Biochemist: The target is a modified peptide from Lysobacter. What is the site like?

Structural biologist: It spans several helices and their adjoining loops, mixing hydrophobic and charged side chains. Every structure and effect on binding here is a computed prediction and may be mistaken.

Biochemist: The target's sequence is: MANGKKGPKMDHKVVKRLLDGLSTDEGFRKKFQEDPAATLESIGYTAPTDDTEMAAGQCLTLQANQSLAPAEEIARDRDKIESLMSGIFGFIGTTGLTR

The starting design, an 85-residue minibinder with three helices, is: SEAELKKKVRKLFKQAIKALRKNVTKNSKKPKEEIFDDSIDIIEKYLDEIAKELQKEGMSKKDAQLVKLLMIIILIQFLFDLMNN

The two are predicted to dock like this:
């Protein structure tokens, strides 16, 4: 049975775009803090659309309302964050486990 | 070391996936809202452990929370795939 969405999920491109914006672009940072789901969609993440997935979107919004690190801290940790997420994508995400 | 951190994180993430699969299959007769709520607790447990490991290796608390957010997104999508299949 299909999982409903065929567009991009959280993947390495979205992670790179997010970290780039959060580490370099004050306007992007403000938008992310105000509406994380919309900001993620603007950089290529396709959010789920059914009722259970809408509740999950609200959960993501609550998590993102936590305090955001200064841009300099994100830039300092960027390579480590990307490396950790790359290891995750190799096992699950868009490489095959969800289908 | 960085290599050992990456290995620990992948192990914990795999354990989270395994626990989610077990929760959904064992409780398939329960209301989906209850399965979702229990699954969020599972996700938070494993991702809090990952965040602790990141901070032990020098990552700030706020950056560890950003990694947690990214992993929550992935695990929730995985959860939906499980609950809808």

All changes are to the binder, beginning with E57R/K68R/L70V/M71S. What do the original residues touch?

Structural biologist: E57 and K68 graze the target's K80 and Q63. In helix 3, L70 rests against target M10 and M85, and M71 against target M85 and I88. The modelled interaction gets much weaker, with no reliable placement of the binder. Shrinking two neighbouring hydrophobic side chains may hollow out the interface.

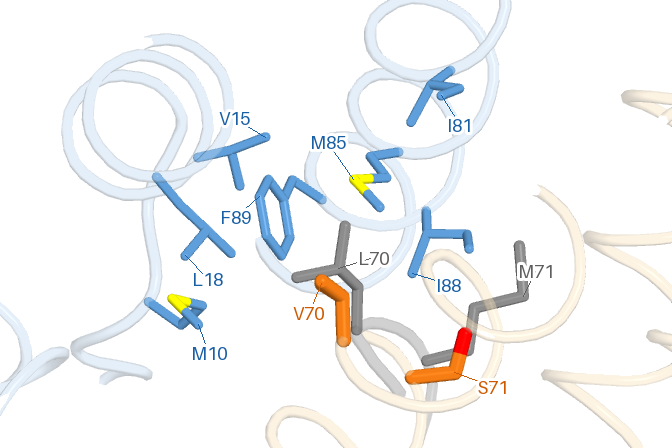
L70V and M71S near target M10, M85 and I88, with old side chains gray, new ones orange and target residues blue. Dashes in these pictures mark polar contacts in a single prediction; the discussion ignores those that don't recur across predictions.

Biochemist: What about V9L/K68P/I76V/N85F?

Structural biologist: V9 meets target L84, K68 brushes target Q63, I76 meets target A56, and N85 has no lasting partner. This set is predicted to diminish binding sharply, leaving the pose uncertain. Proline lacks the backbone hydrogen a helix needs, so I suspect K68P, though it isn't tested alone.

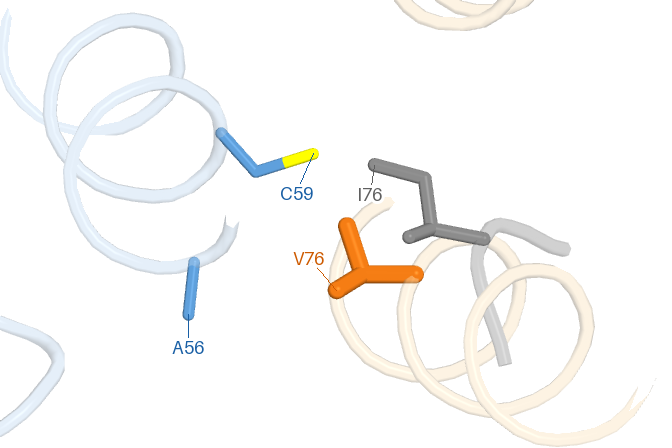
I76V beside target A56 and C59.

Biochemist: And M59H/L66Y/I74T?

Structural biologist: M59, in a loop, lies along target D77 and K80. Binder L66 contacts target L22 and I74, while binder I74 contacts target M10 and F89. The modelled interaction gets far weaker, and no dependable complex emerges. All three changes add polar groups, which may be costly to bury.

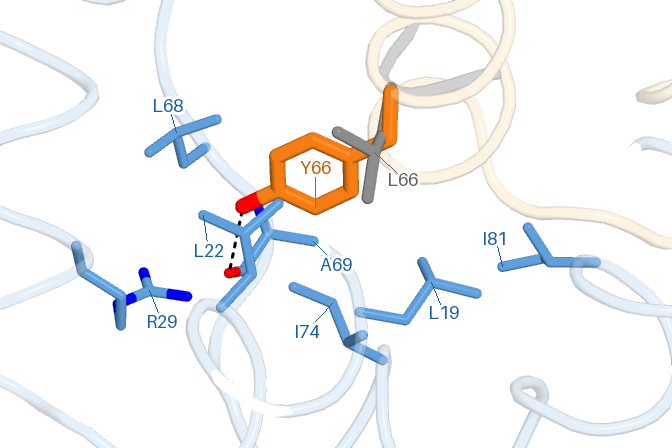
L66Y among target L19, L22 and I74.

Biochemist: How does F13P/I17R/V67S/F80Y fare?

Structural biologist: F13 covers target I88 and I92, I17 has no regular contact, V67 touches target I81, and F80 touches target T52 and E53. Predicted binding is greatly diminished, again without a trustworthy pose. Proline probably disrupts helix 1 while removing an aromatic contact, and serine gives up hydrophobic surface.

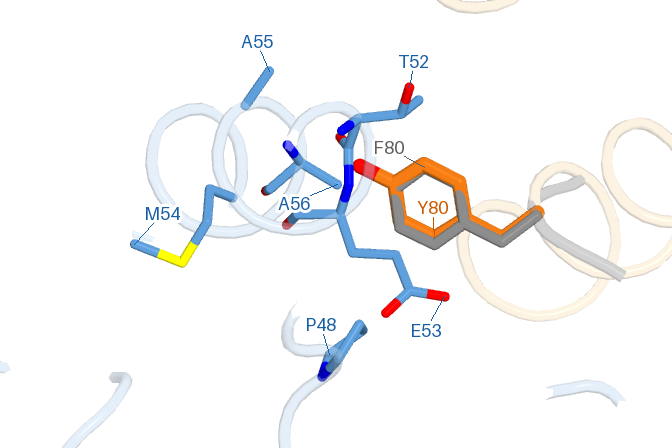
F80Y near target T52 and E53, with the variant laid onto the earlier design's pose.

Biochemist: Take I74M/D81T/N85F.

Structural biologist: Binder I74 sits against target M10 and F89; D81 and N85 make no steady contact. The modelled interaction gets weaker. Methionine keeps both partners and adds target I88 and I92, while F85 skims target T49 and D51. Those extra contacts don't explain the decline.

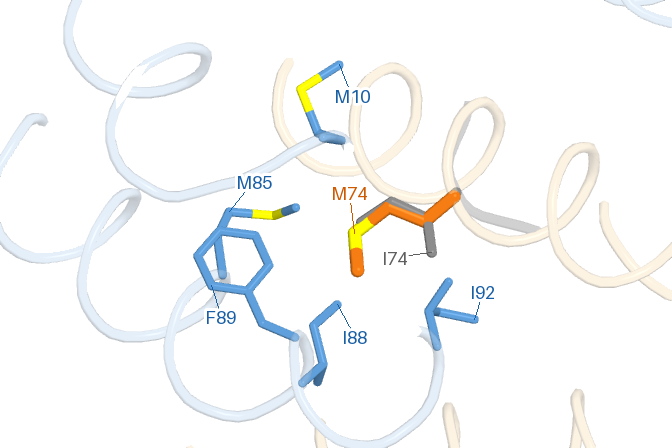
I74M with target M10, I88, F89 and I92.

Biochemist: What happens with E44T/L70I?

Structural biologist: E44, in helix 2, has no consistent partner, and L70 lies against target M10 and M85. The modelled interaction is essentially unchanged, so the starting design remains the running best. I70 keeps target M85 and trades M10 for V15 and L18, suggesting this hydrophobic patch accepts a different shape of similar size.

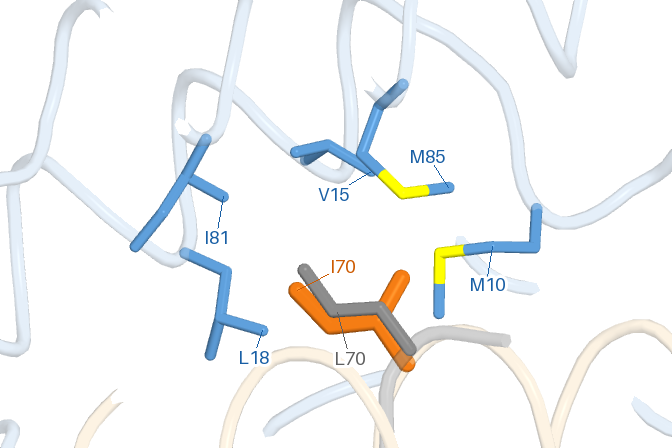
L70I near target V15, L18 and M85.

Biochemist: And R10M/E44P/Q65Y?

Structural biologist: R10 leans on target F91, E44 is free of the target, and Q65 only brushes target Q66. Predicted binding holds about level, and the changes aren't kept. Binder M10 reaches target I88 and F91, and Y65 settles against target Q66. Position 10 apparently doesn't need its charge.

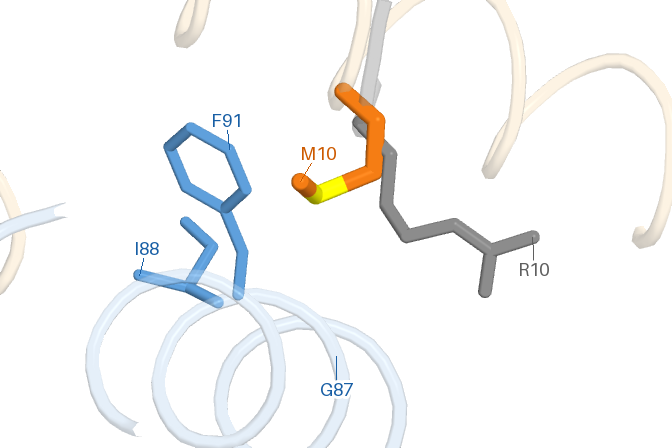
R10M beside target G87, I88 and F91.

Biochemist: Where does K6Y/K62V/I73Y/D81Q lead?

Structural biologist: Binder K6 hydrogen-bonds to target S83. K62 bonds to target S67 and touches A69, I73 nestles among target M10, Y45 and L60, and D81 has no fixed partner. The modelled interaction gets drastically weaker, with the placement unresolved. Losing the lysines' bonds or crowding position 73 could each be responsible.

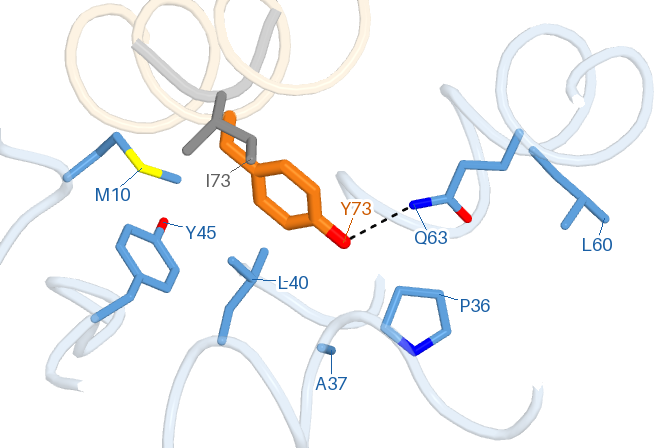
I73Y among target M10, Y45 and L60.

Biochemist: Consider L66V/V67Y.

Structural biologist: L66 contacts the target's L22 and I74, and V67 its I81. The pair is predicted to diminish binding severely. V66 loses target L22, while Y67 leaves target I81 for L84 and M85, bonding to the L84 backbone. Other contacts shift too, so a shorter side chain beside a much bulkier one may unseat helix 3.

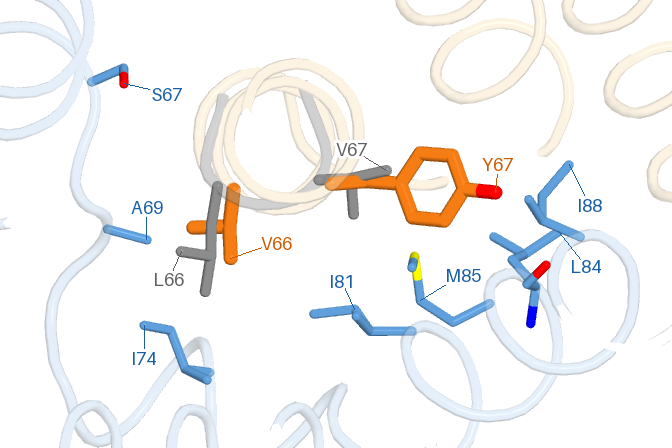
L66V and V67Y near target I74, I81, L84 and M85.

Biochemist: What of F13Y/L54F/M71H/F78Q?

Structural biologist: F13 touches target I88 and I92, L54 target L84, and M71 target M85 and I88; F78 has no stable target contact. The modelled interaction gets much weaker. Yet those contacts persist, with Y13 adding target F91 and Q78 reaching target I92. Perhaps the cost lies in pressing polar groups against hydrophobic surface.

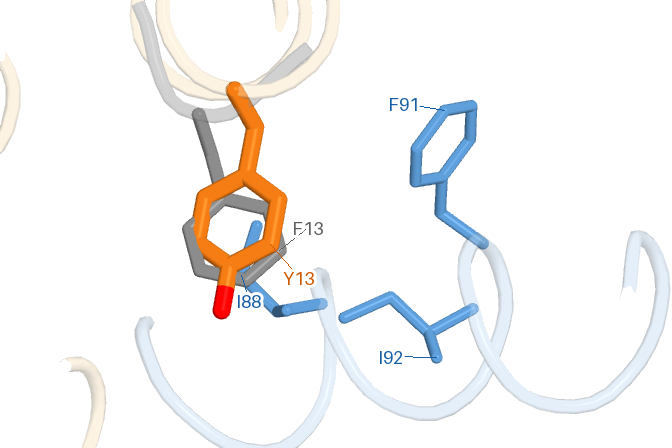
F13Y against target I88, F91 and I92.

Biochemist: How about D63F/K68E/N84V?

Structural biologist: D63 touches target I74 and D77, close to the like charges of target E73 and D77. K68 and N84 graze target Q63 and D50. The combination is predicted to diminish binding. F63 lies against target D77 and I81, and the other two lose touch. Phenylalanine removes the repulsion but offers the acids no conventional hydrogen bond, which may matter.

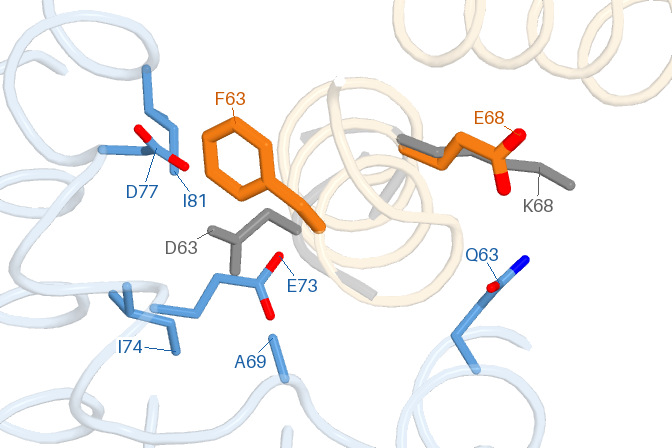
D63F and K68E near target Q63, E73, D77 and I81.

Biochemist: And E2D/Q77E?

Structural biologist: E2, in helix 1, just reaches target K80, and Q77, in helix 3, rests on target K9. The modelled interaction gets stronger, making this the running best. D2 forms a salt bridge with target K80. E77 hydrogen-bonds to target Y45 and the M10 backbone, and touches target K9 and P48. Both acids seem well matched to nearby donors, though their contributions can't be separated.

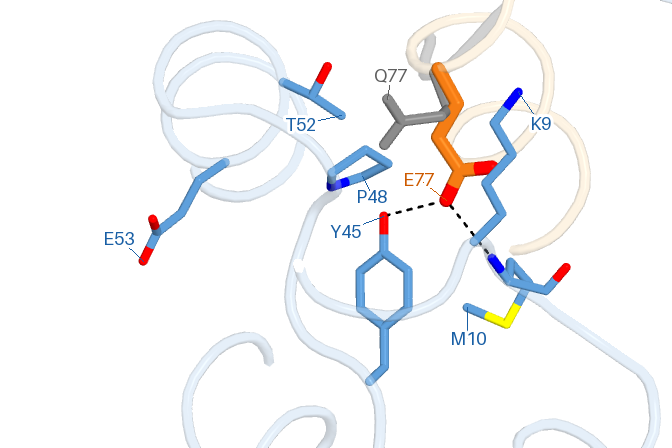
Q77E with target K9, M10, Y45 and P48.

Biochemist: From there, what does D2W/L70I/E77L/D81Y do?

Structural biologist: D2 and E77 make the bonds just described, L70 now touches target V15 and M85, and D81 forms a salt bridge with target K9. Predicted binding is heavily diminished. W2 and L77 still lie against the target, Y81 hardly does, and both salt bridges and the E77 hydrogen bonds vanish. Since L70I was tolerated earlier, losing the acids is the likelier cause.

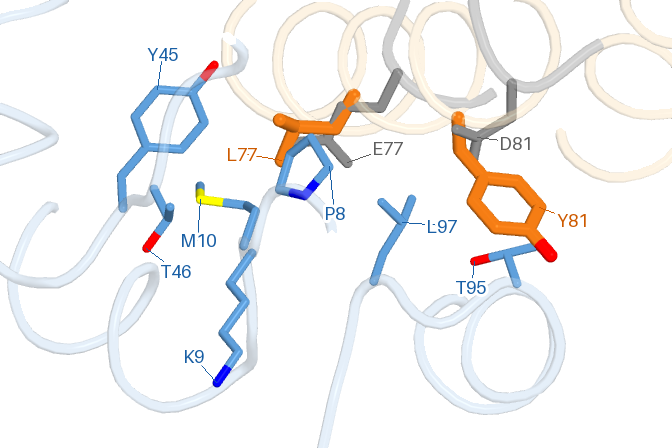
E77L and D81Y near target K9, M10, Y45 and T95.

Biochemist: What about D63N/L66V/I73E?

Structural biologist: D63 still faces the target's acidic pair, L66 touches target L22, and I73 sits among target M10, Y45 and L60. The modelled interaction gets weaker. N63 hydrogen-bonds to target D77 and the E73 backbone, but V66 loses target L22, and binder E73 loses target L60 while bonding to Y45. The lost hydrophobic contacts may outweigh the new bonds.

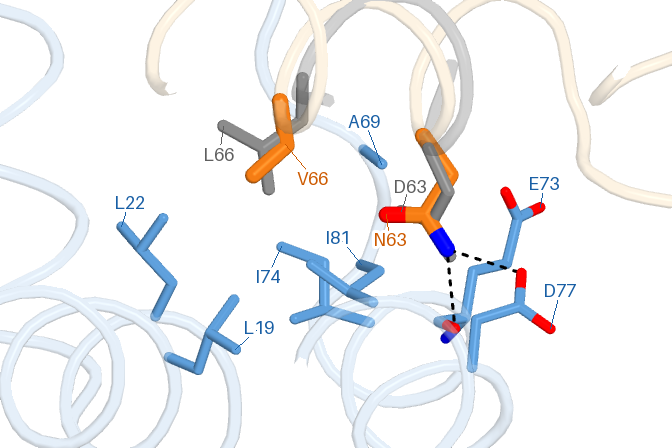
D63N and L66V near target L22, E73, I74 and D77.

Biochemist: And D63K/L69V/I74Y?

Structural biologist: Besides D63 at those acids, L69 contacts target F32, L60 and Q63, and binder I74 contacts target M10, F89 and I92. This variant is predicted to diminish binding steeply. K63 forms a salt bridge with target D77 but approaches the positive target R76. V69 loses target F32, and Y74 adds target I88, possibly crowding that patch. Any of these could contribute.

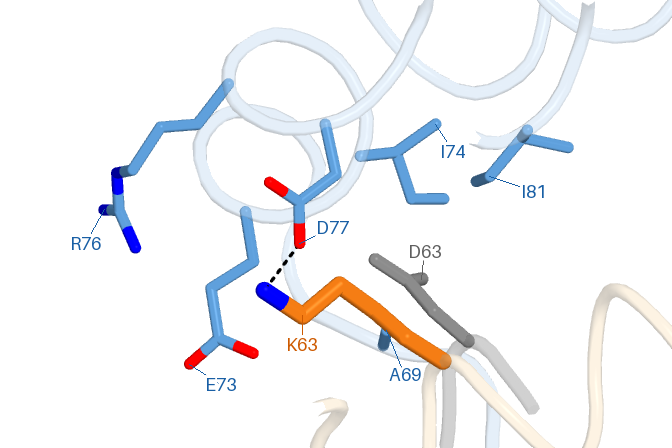
D63K beside target E73, R76 and D77.

Biochemist: How does V9W/M71F compare?

Structural biologist: V9 touches target L84, and M71 target M85 and I88. Here the modelled interaction gets weaker. Both rings keep those partners, and W9 adds target G87 and I88, but binder K6 loses a bond to target S83 and binder K62 its packing against target S67. The extra bulk may nudge the helices out of place.

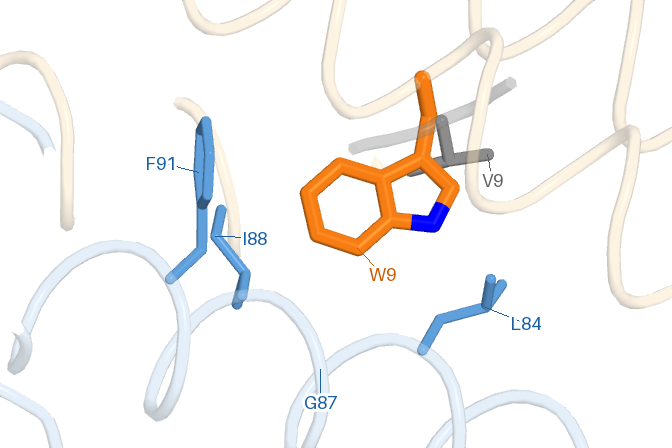
W9 replacing V9 near target L84, G87 and I88.

Biochemist: What comes of R10V/I17V/Q55E/I72R?

Structural biologist: In the running best, R10 and I17 only skim target I88 and F91, Q55 has no steady partner, and I72 touches target C59. These changes are predicted to boost binding, and all carry forward. V10 fits against target G87 and F91, V17 meets target L97, R72 keeps target C59, and E55 stays clear. Compact side chains may seat helix 1 better, although neither valine is tested alone.

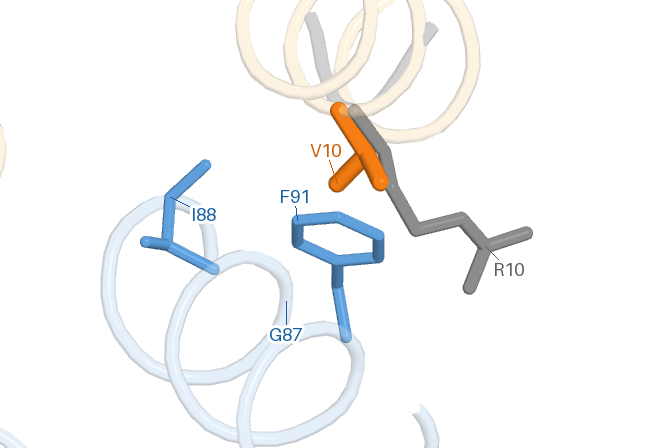
R10V beside target G87, I88 and F91.

Biochemist: Then E57L/L66K/L70K?

Structural biologist: The backbone of E57 bonds to target K80, L66 touches target L22, and L70 touches target M10, V15 and M85. The modelled interaction gets far weaker, and no convincing pose remains. Two lysines facing hydrophobic surface would probably have to shed water with no compensating charge partner.

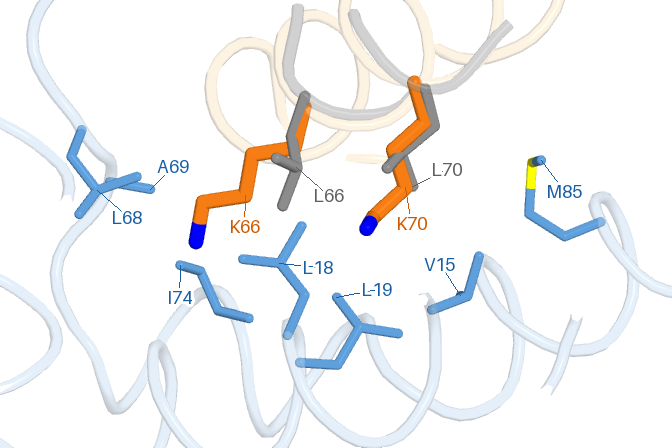
L70K and L66K near target V15, L19 and M85, with the variant laid onto the earlier design's pose.

Biochemist: And D63N/L69Y/F80L?

Structural biologist: D63 remains near target E73 and D77, L69 touches target F32 and L60, and F80 touches target D51, T52 and A55. The trio is predicted to boost binding and becomes the running best. N63 replaces repulsion with hydrogen bonds to target D77 and the E73 backbone. Y69 adds target L40 and L62 and bonds to the L60 backbone, while L80 meets target P48 and T52. D63N also appeared in a weaker variant, so its partners seem to matter, and no single change earns the credit.

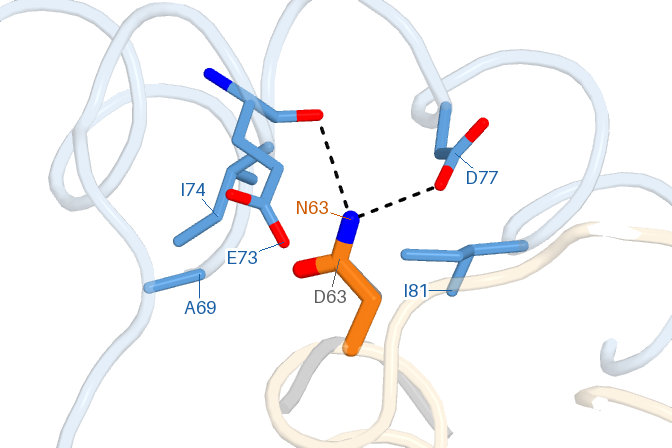
D63N beside target E73, I74 and D77.

Biochemist: Which design is best overall?

Structural biologist: That one, carrying E2D/R10V/I17V/Q55E/D63N/L69Y/I72R/Q77E/F80L. Its modelled interaction is much stronger than the starting design's, and the interface is confidently predicted.

Its sequence is: SDAELKKKVVKLFKQAVKALRKNVTKNSKKPKEEIFDDSIDIIEKYLDEIAKELEKEGMSKKNAQLVKYLMRIILIEFLLDLMNN

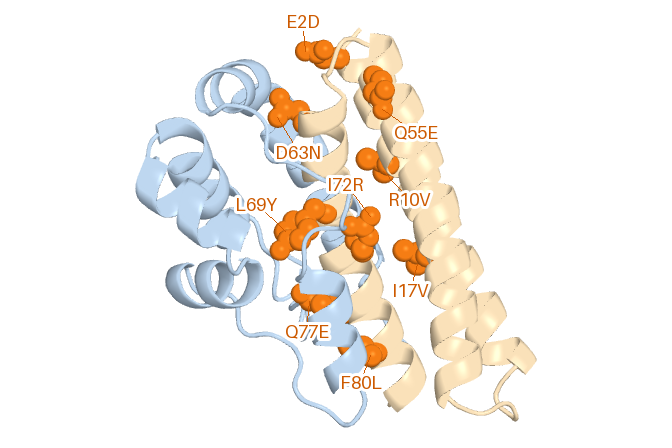
The final complex, with the target pale blue, the binder pale orange and side chains that differ from the start as orange spheres.

Biochemist: So what does this target want from a binder?

Structural biologist: The predictions favor a hydrophobic face on helix 3, where L66, V67, L70, M71, I73 and I74 keep their original size against target residues including M10, L22, I81, M85 and F89. Position 69 has room for a tyrosine that both packs and hydrogen-bonds. On helix 1, they favor valines at 9, 10 and 17 with F13, covering target L84, G87, I88, F91 and L97.

Around that core, they favor matched polar groups: an acid at binder position 2 for target K80, glutamate at 77 for target Y45 and the M10 backbone, and neutral asparagine at 63 beside the target's acids. They disfavor prolines within the contacting stretches of helix, charged or polar groups in the hydrophobic face, and shrinking or overfilling it. Because the changes come in groups, each positional preference remains an inference.